Designing a minibinder for a MerR-type helix-turn-helix protein

A surface that mixes positive charges, exposed aromatic rings and open backbone is a demanding one to bind, because every polar group that gives up its water needs a new partner. The site on this HTH merR-type domain-containing protein from Bacilli is such a surface. Its helices present tyrosine, arginine and lysine, and the neighbouring strands add asparagine and more arginine. All structures and outcomes here are computed predictions, untested by experiment.

Target sequence: MTYTINEVAAKFGLSAYTIRYYDKVGILPFVRRNRVGNRQFDEVDVDWLRLVCCLKNTGMALKDIKTYSDLARQGSDTGTTRQTMLRQHKQAVLQQIADLQANLELIETKIDFYADPQNKKLMDRLKELEQ

Starting minibinder, 85 residues: SKLSELFDKLAKAADSKEQVKTLKELYKYVKELKSKGLSKEELIKILIKAYSEIDKEWEKKYPNYEKVIDIADDAFDEIMDEILN

This is the structural model for those sequences.
């Protein structure tokens, strides 16, 4: 199954320009052109773009995604190096999760504060003191 | 839209002289949009929307449309760089 660039753009909620830019900067290593010169995307390319979006959305710099893509273009001999890059990025993602969990705990504390009827009475009393 | 017309004109420019003239028109129009108080993010969304209209129209119209759009991509890159500074 092959896809046009605008079909892939619709699938990912990206512009065709963004996908051409990704290919131009070397982060879509397997994209090919048909006989008339238009890009064609197969399922491997769609899966690759899904990975690129994941890495970008979790904060990997385009420079590093390019390095990863260049390694993939070289073939299976770079598999261990690519795995190491993903393990390092995994640690960054785990830190993001920990930070979000800490923020969620604060939000939950505030939610619980407003759910307690005794805190409503305190807020009413504080409002009276503002006169 | 006026942006779509300008990008279309840019892609069809016969030489570098026409490209420069059309780029000056694009920069002028982007500055006008900016003066209306649009944020960088709003400008980027408007430009991408206009450019995507050209992509879809050209894909339907031209069997080899990516040959045509490559020139406009270079100009679009320059416009995006100017907005982001």

The binder approaches with helices 3 and 4 and the loop between them. Helix 3 faces target N6, A16, Y17 and R20, while helix 4 runs from N38 and R39 past R20 to Y17 and K24. Throughout, residues numbered below 40 are the target's and the rest are the binder's. Each round makes replacements in the template, meaning the best design up to that point, and is compared with it.

Under Y51E, the first replacement, the interface is predicted to become weaker. In the template, Y51 of helix 3 rests against target Y17, whereas the variant has no reliable docked structure. Glutamate is probably a poor substitute for a broad ring beside another ring, even on a positively charged target. The template stays.

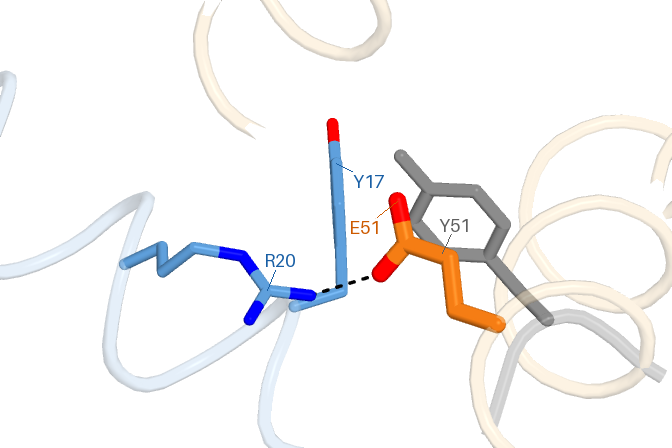
Y51E near target Y17 and R20, with the old side chain in gray, the new one in orange and target residues in blue. Throughout, dashed lines are the polar contacts of just the one model drawn; the text goes by what most predictions agree on, which may be fewer bonds.

Versus the template, the E59D/Y65F/E66R variant is probably a much weaker binder. E59 of helix 3 originally hydrogen-bonds to T4 and N6, while in helix 4 Y65 touches I5 and N38 and E66 forms salt bridges with R33 and R39. The variant cannot be placed with confidence and is dropped. An arginine facing arginines is a plausible cause, though the round does not isolate it.

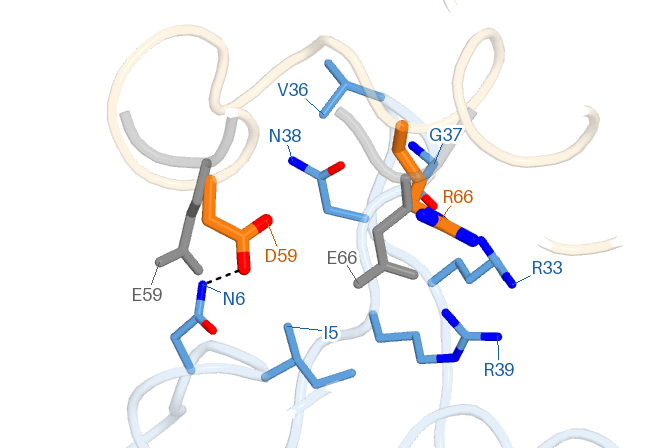
E66R and E59D with target I5, N6, R33 and V36 through R39.

For E59S/D73I/D77V, the predicted binding outlook is strongly negative. Besides shortening residue 59, this removes the helix 4 aspartates that pair with R20 and K24, and D77's hydrogen bond to Y17 is no longer possible. No dependable complex emerges. Hydrophobic side chains would leave those target charges uncompensated, which may contribute to the loss.

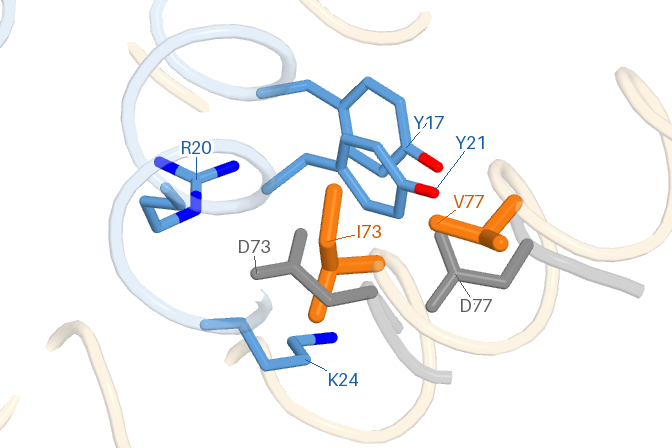
D77V and D73I, overlaid on the earlier design's pose, with target Y17, R20, Y21 and K24.

Put simply, D55T is expected to make the binder stick more tightly. D55 of helix 3 touches A16 and forms a salt bridge with R20, whereas threonine only grazes R20. Elsewhere I48, D73 and M80 come into contact with Y17, although D77 no longer presses against that ring and E59 loosens its hold on T4 and N6. A small neutral residue may let the helices settle around Y17, while D73 still balances R20. This variant becomes the template.

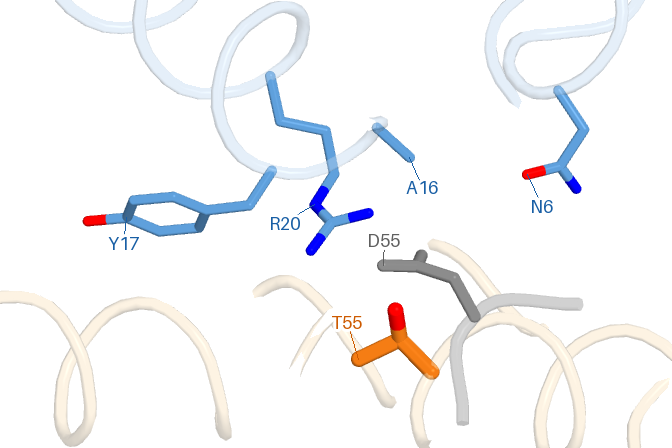
D55T with target N6, A16, Y17 and R20.

With S52D/Y65F/E66D, the modelled interface becomes much stronger. S52 of helix 3 hardly reaches the target, but aspartate lies against S15 and A16 and hydrogen-bonds to the backbone of A16 and Y17. That resembles a helix cap, in which a carboxylate accepts the free NH groups at a helix's start. F65 keeps the N38 contact and adds a backbone hydrogen bond to it. D66 keeps the R39 salt bridge and also bonds to that residue's backbone. Their separate shares are unknown, and all three are carried into the new template.

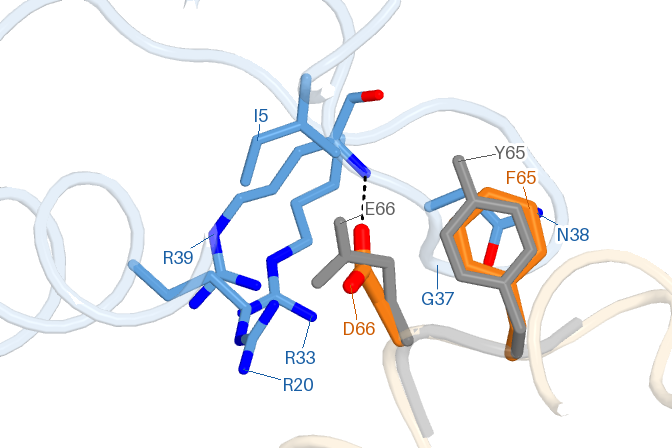
E66D and Y65F with target I5, R20, R33 and G37 through R39.

Compared with this template, I48K/D66G/D74E is probably a far weaker binder. K48 in helix 3 still touches Y17 and adds a hydrogen bond to T18, and E74 in helix 4 preserves the salt bridge to K24. Glycine at 66, however, retains only a backbone bond to N38, and neighbouring P63 and F65 lose hold of N38. The damage seems to centre on the strand contacts, though the replacements are not separated. None is kept.

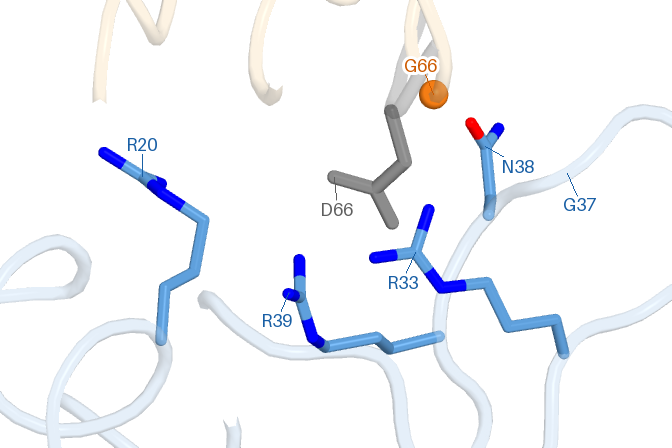
D66G with target R20, R33 and G37 through R39.

The computed binding outlook for L43I is negative. Neither leucine nor isoleucine at this helix 3 position makes lasting contact with the target, yet M80 loses its contact with Y17. Branching closer to the backbone might shift the binder's own helices, but the contacts do not establish a cause.

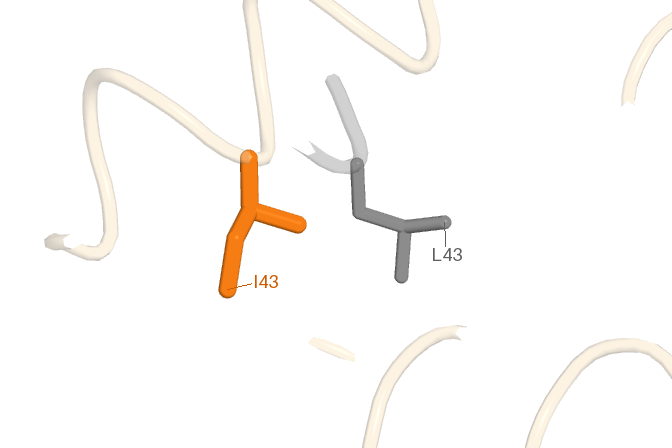
L43I, with no target residue near enough to be drawn.

L43I/A50K/I83V is predicted to make the binder stick less tightly. None of these positions in helices 3 and 4 steadily touches the target, before or after. Even so, D52 loses its bond to the Y17 backbone and F65 comes away from N38. The effect is presumably indirect, and since L43I is unfavorable alone, little can be said of the other two.

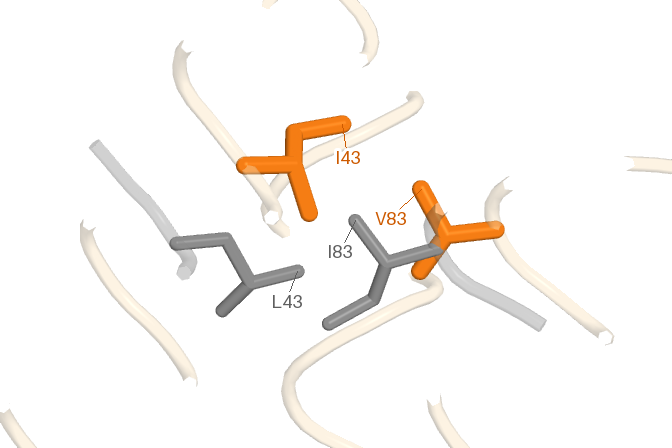
L43I and I83V, with no target residue close enough to appear.

Under D73N, the interface is expected to weaken sharply. D73 lies against Y17 and R20 and forms a salt bridge with the arginine, while the similarly sized but neutral asparagine only brushes R20 and K24. R20 takes up with Y51, E59 and D66 instead, and D52 loses its backbone bonds to A16 and Y17. The charge at 73 thus appears to hold R20 in an arrangement that suits the rest of the interface. The template keeps D73.

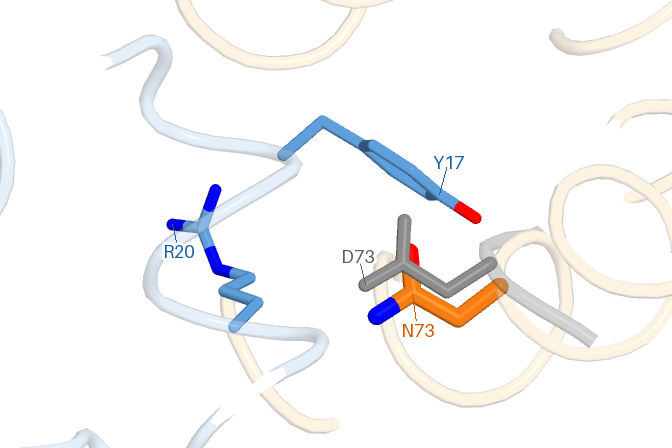
D73N with target Y17 and R20.

Next to the template, the D66H variant is probably a much weaker binder. Aspartate here engages N38 and both the side chain and backbone of R39, but with histidine no trustworthy binding geometry is found. A bulkier, largely neutral ring seems unable to stand in for the carboxylate.

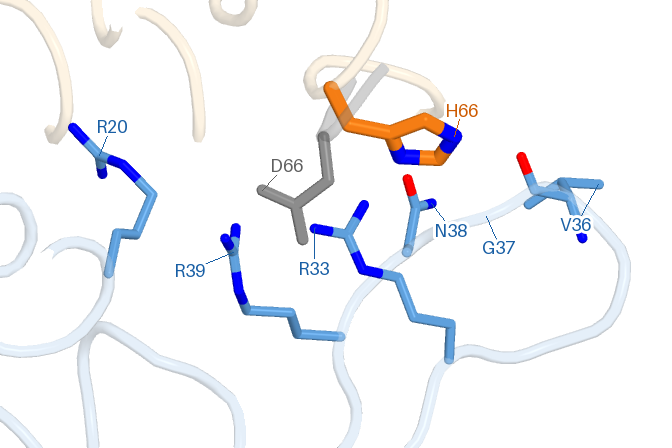
D66H, overlaid on the earlier design's pose, with target R20, R33 and V36 through R39.

For D77S, the modelled binding outlook is strongly negative. Serine preserves the hydrogen bond to Y17 but cannot form the salt bridge with K24. Farther off, D52 loses its bond to the Y17 backbone and F65 no longer rests on N38. A hydrogen bond alone appears insufficient at this end of helix 4.

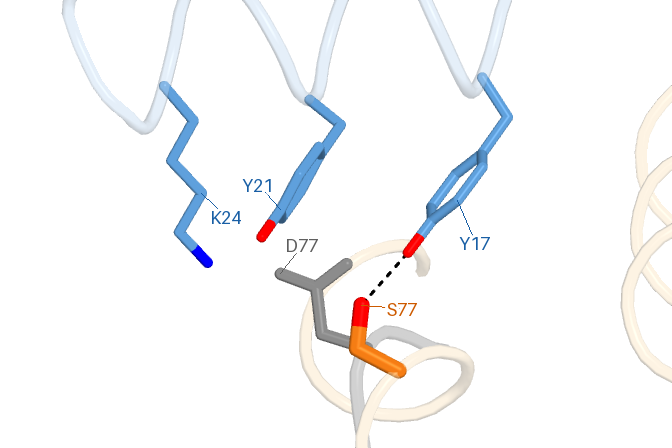
D77S with target Y17, Y21 and K24.

In plain terms, T55K is predicted to make the binder stick far less tightly. Threonine only skims R20, and the lysine variant yields no convincing complex. A long, positive side chain probably crowds or repels that arginine, so even a position with little contact can be restrictive. T55 stays.

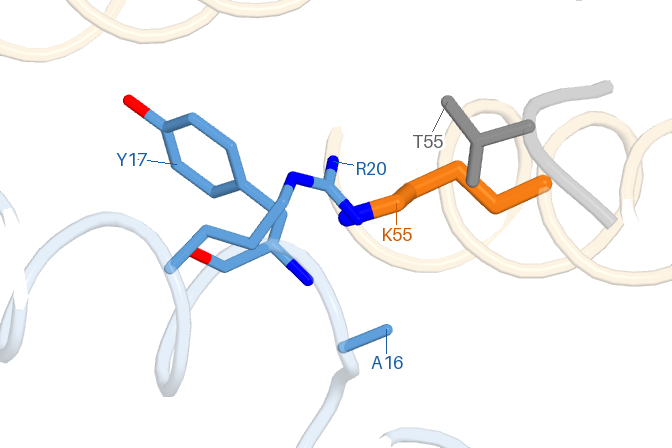
T55K, overlaid on the earlier design's pose, with target A16, Y17 and R20.

With E59I/I69V/F76S, the computed interface becomes much weaker. In the template, E59 hydrogen-bonds to N6, and in helix 4 I69 lies against R20 and F76 against Y17. The variant gives up the polar group and shrinks both hydrophobic side chains, leaving its placement uncertain. Any or all of these changes could be responsible.

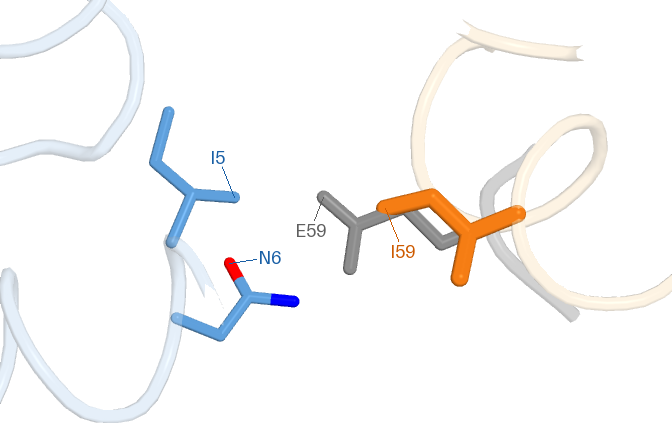
E59I with target I5 and N6.

Relative to the template, F76Y is probably a far weaker binder. The new ring still meets Y17, but Y51 loses its own contact with that residue, and D52 loses S15 and its bond to the A16 backbone. The added hydroxyl may need room or a polar partner that this spot lacks, displacing helix 3. F76 is retained.

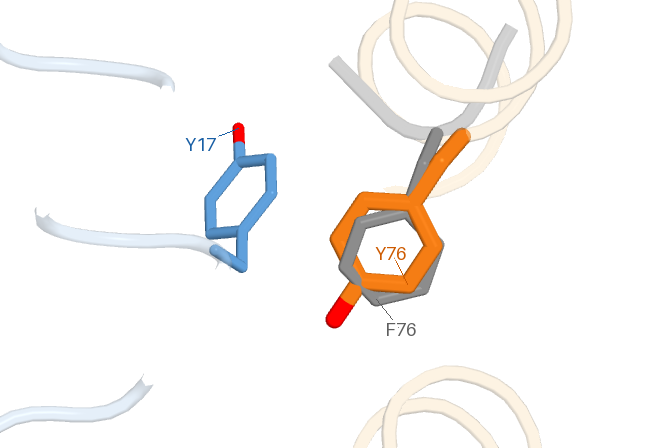
F76Y with target Y17.

The predicted binding outlook for D66Q is strongly negative. Glutamine touches G37 and N38 and hydrogen-bonds to N38, but gives up every contact with R39. P63 and F65 also lose their backbone bonds to N38, and D52 its bond to Y17. Together with the histidine result, this suggests that position 66 needs negative charge as well as hydrogen bonding.

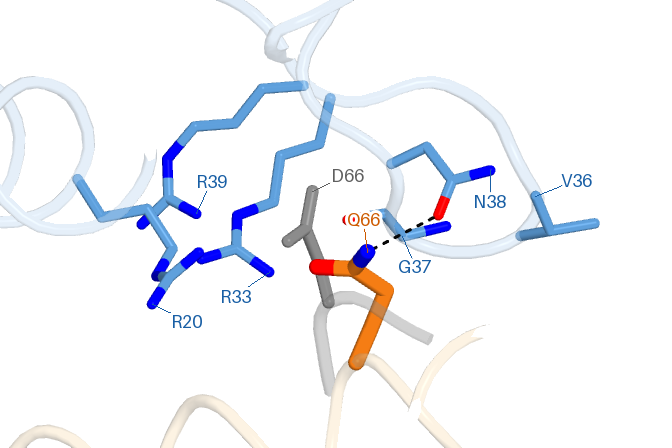
D66Q with target R20, R33 and V36 through R39.

Simply put, D77M is expected to make the binder stick less tightly. Methionine trades the Y17 hydrogen bond and K24 salt bridge for nonpolar contact with Y17, Y21 and K24. The penalty is smaller than with serine, perhaps because the extra packing partly makes up for the lost charge. Aspartate remains in the template.

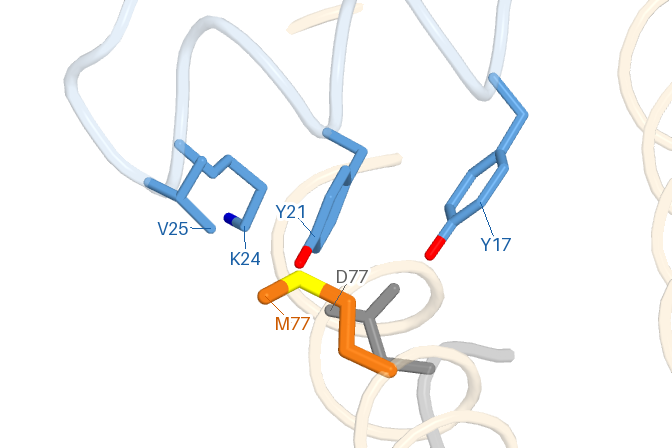
D77M with target Y17, Y21, K24 and V25.

Under D52F/F65L/D66T, the interface is predicted to become far weaker. The variant removes the carboxylates that bind the A16 and Y17 backbone and R39, along with the ring beside N38, and no credible bound arrangement results. Losing polar anchors on both helices is a likely explanation, though the blame cannot be divided.

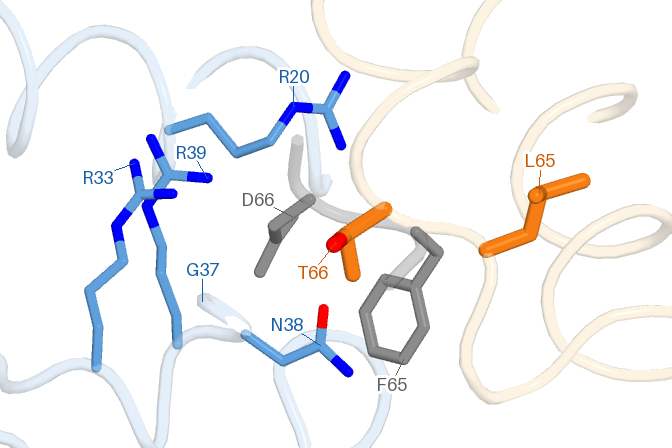
D66T and F65L, overlaid on the earlier design's pose, with target R20, R33 and G37 through R39.

Against the template, K56E/F65Y/D66E is probably a much weaker binder. K56 of helix 3 rests against N6, which glutamate scarcely reaches. Y65 and E66 preserve the local contacts, and E66 adds a salt bridge to R33, but D70 loses its bridge to R39, and D73 and M80 leave Y17. The longer acid may shift helix 4, although K56E and F65Y could also contribute.

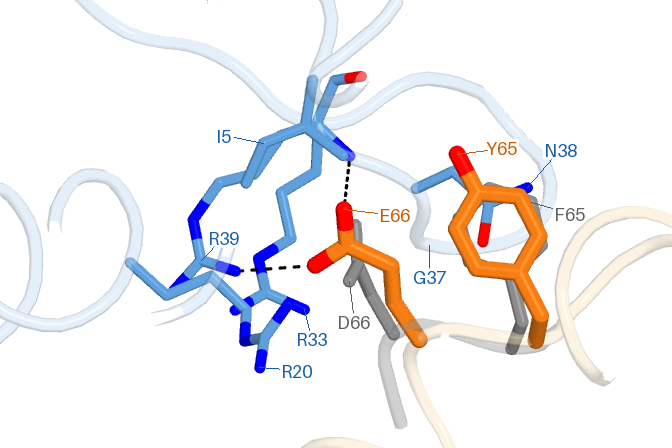
D66E and F65Y with target I5, R20, R33 and G37 through R39.

The best design overall is the template from the fifth round, which carries S52D/D55T/Y65F/E66D. Its interface is modelled with confidence, and it is predicted to bind much better than the starting design.

Final sequence: SKLSELFDKLAKAADSKEQVKTLKELYKYVKELKSKGLSKEELIKILIKAYDEITKEWEKKYPNFDKVIDIADDAFDEIMDEILN

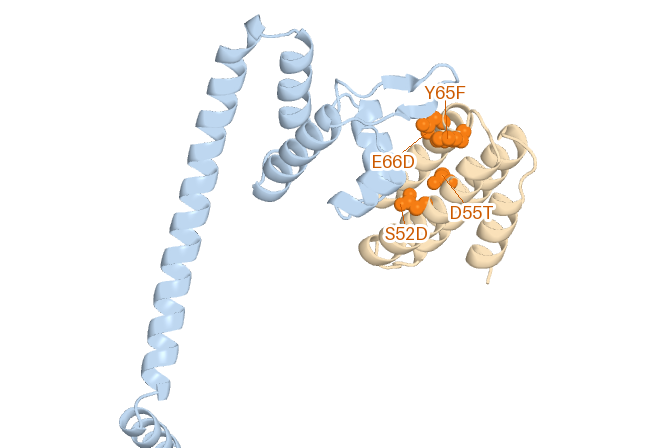
The whole final complex, with the target in pale blue, the binder in pale orange and side chains that differ from the start as orange spheres.

The predictions favor a binder that lines up acids along helix 4 opposite the target's positive charges: D66 at R39, D70 at R33 and R39, D73 at R20, and D74 and D77 at K24. The evidence is firmest at 66, 73 and 77, where single replacements that remove the charge all lower predicted binding. Around target Y17, they favor aromatic and hydrophobic side chains from I48, Y51, F76 and M80, with phenylalanine preferred to tyrosine at 76. The best design also uses D52 to bind the backbone of A16 and Y17, P63 and F65 to hold N38, and K56 and E59 to meet N6, although none of these is tested alone.

Position 55 does best with small, neutral threonine, so an extra salt bridge is not automatically a gain. The predictions argue against lysine there, glutamate at 51, and neutral substitutes for the key aspartates. They also counsel care away from the interface, where even swapping L43 for isoleucine carries a modelled cost.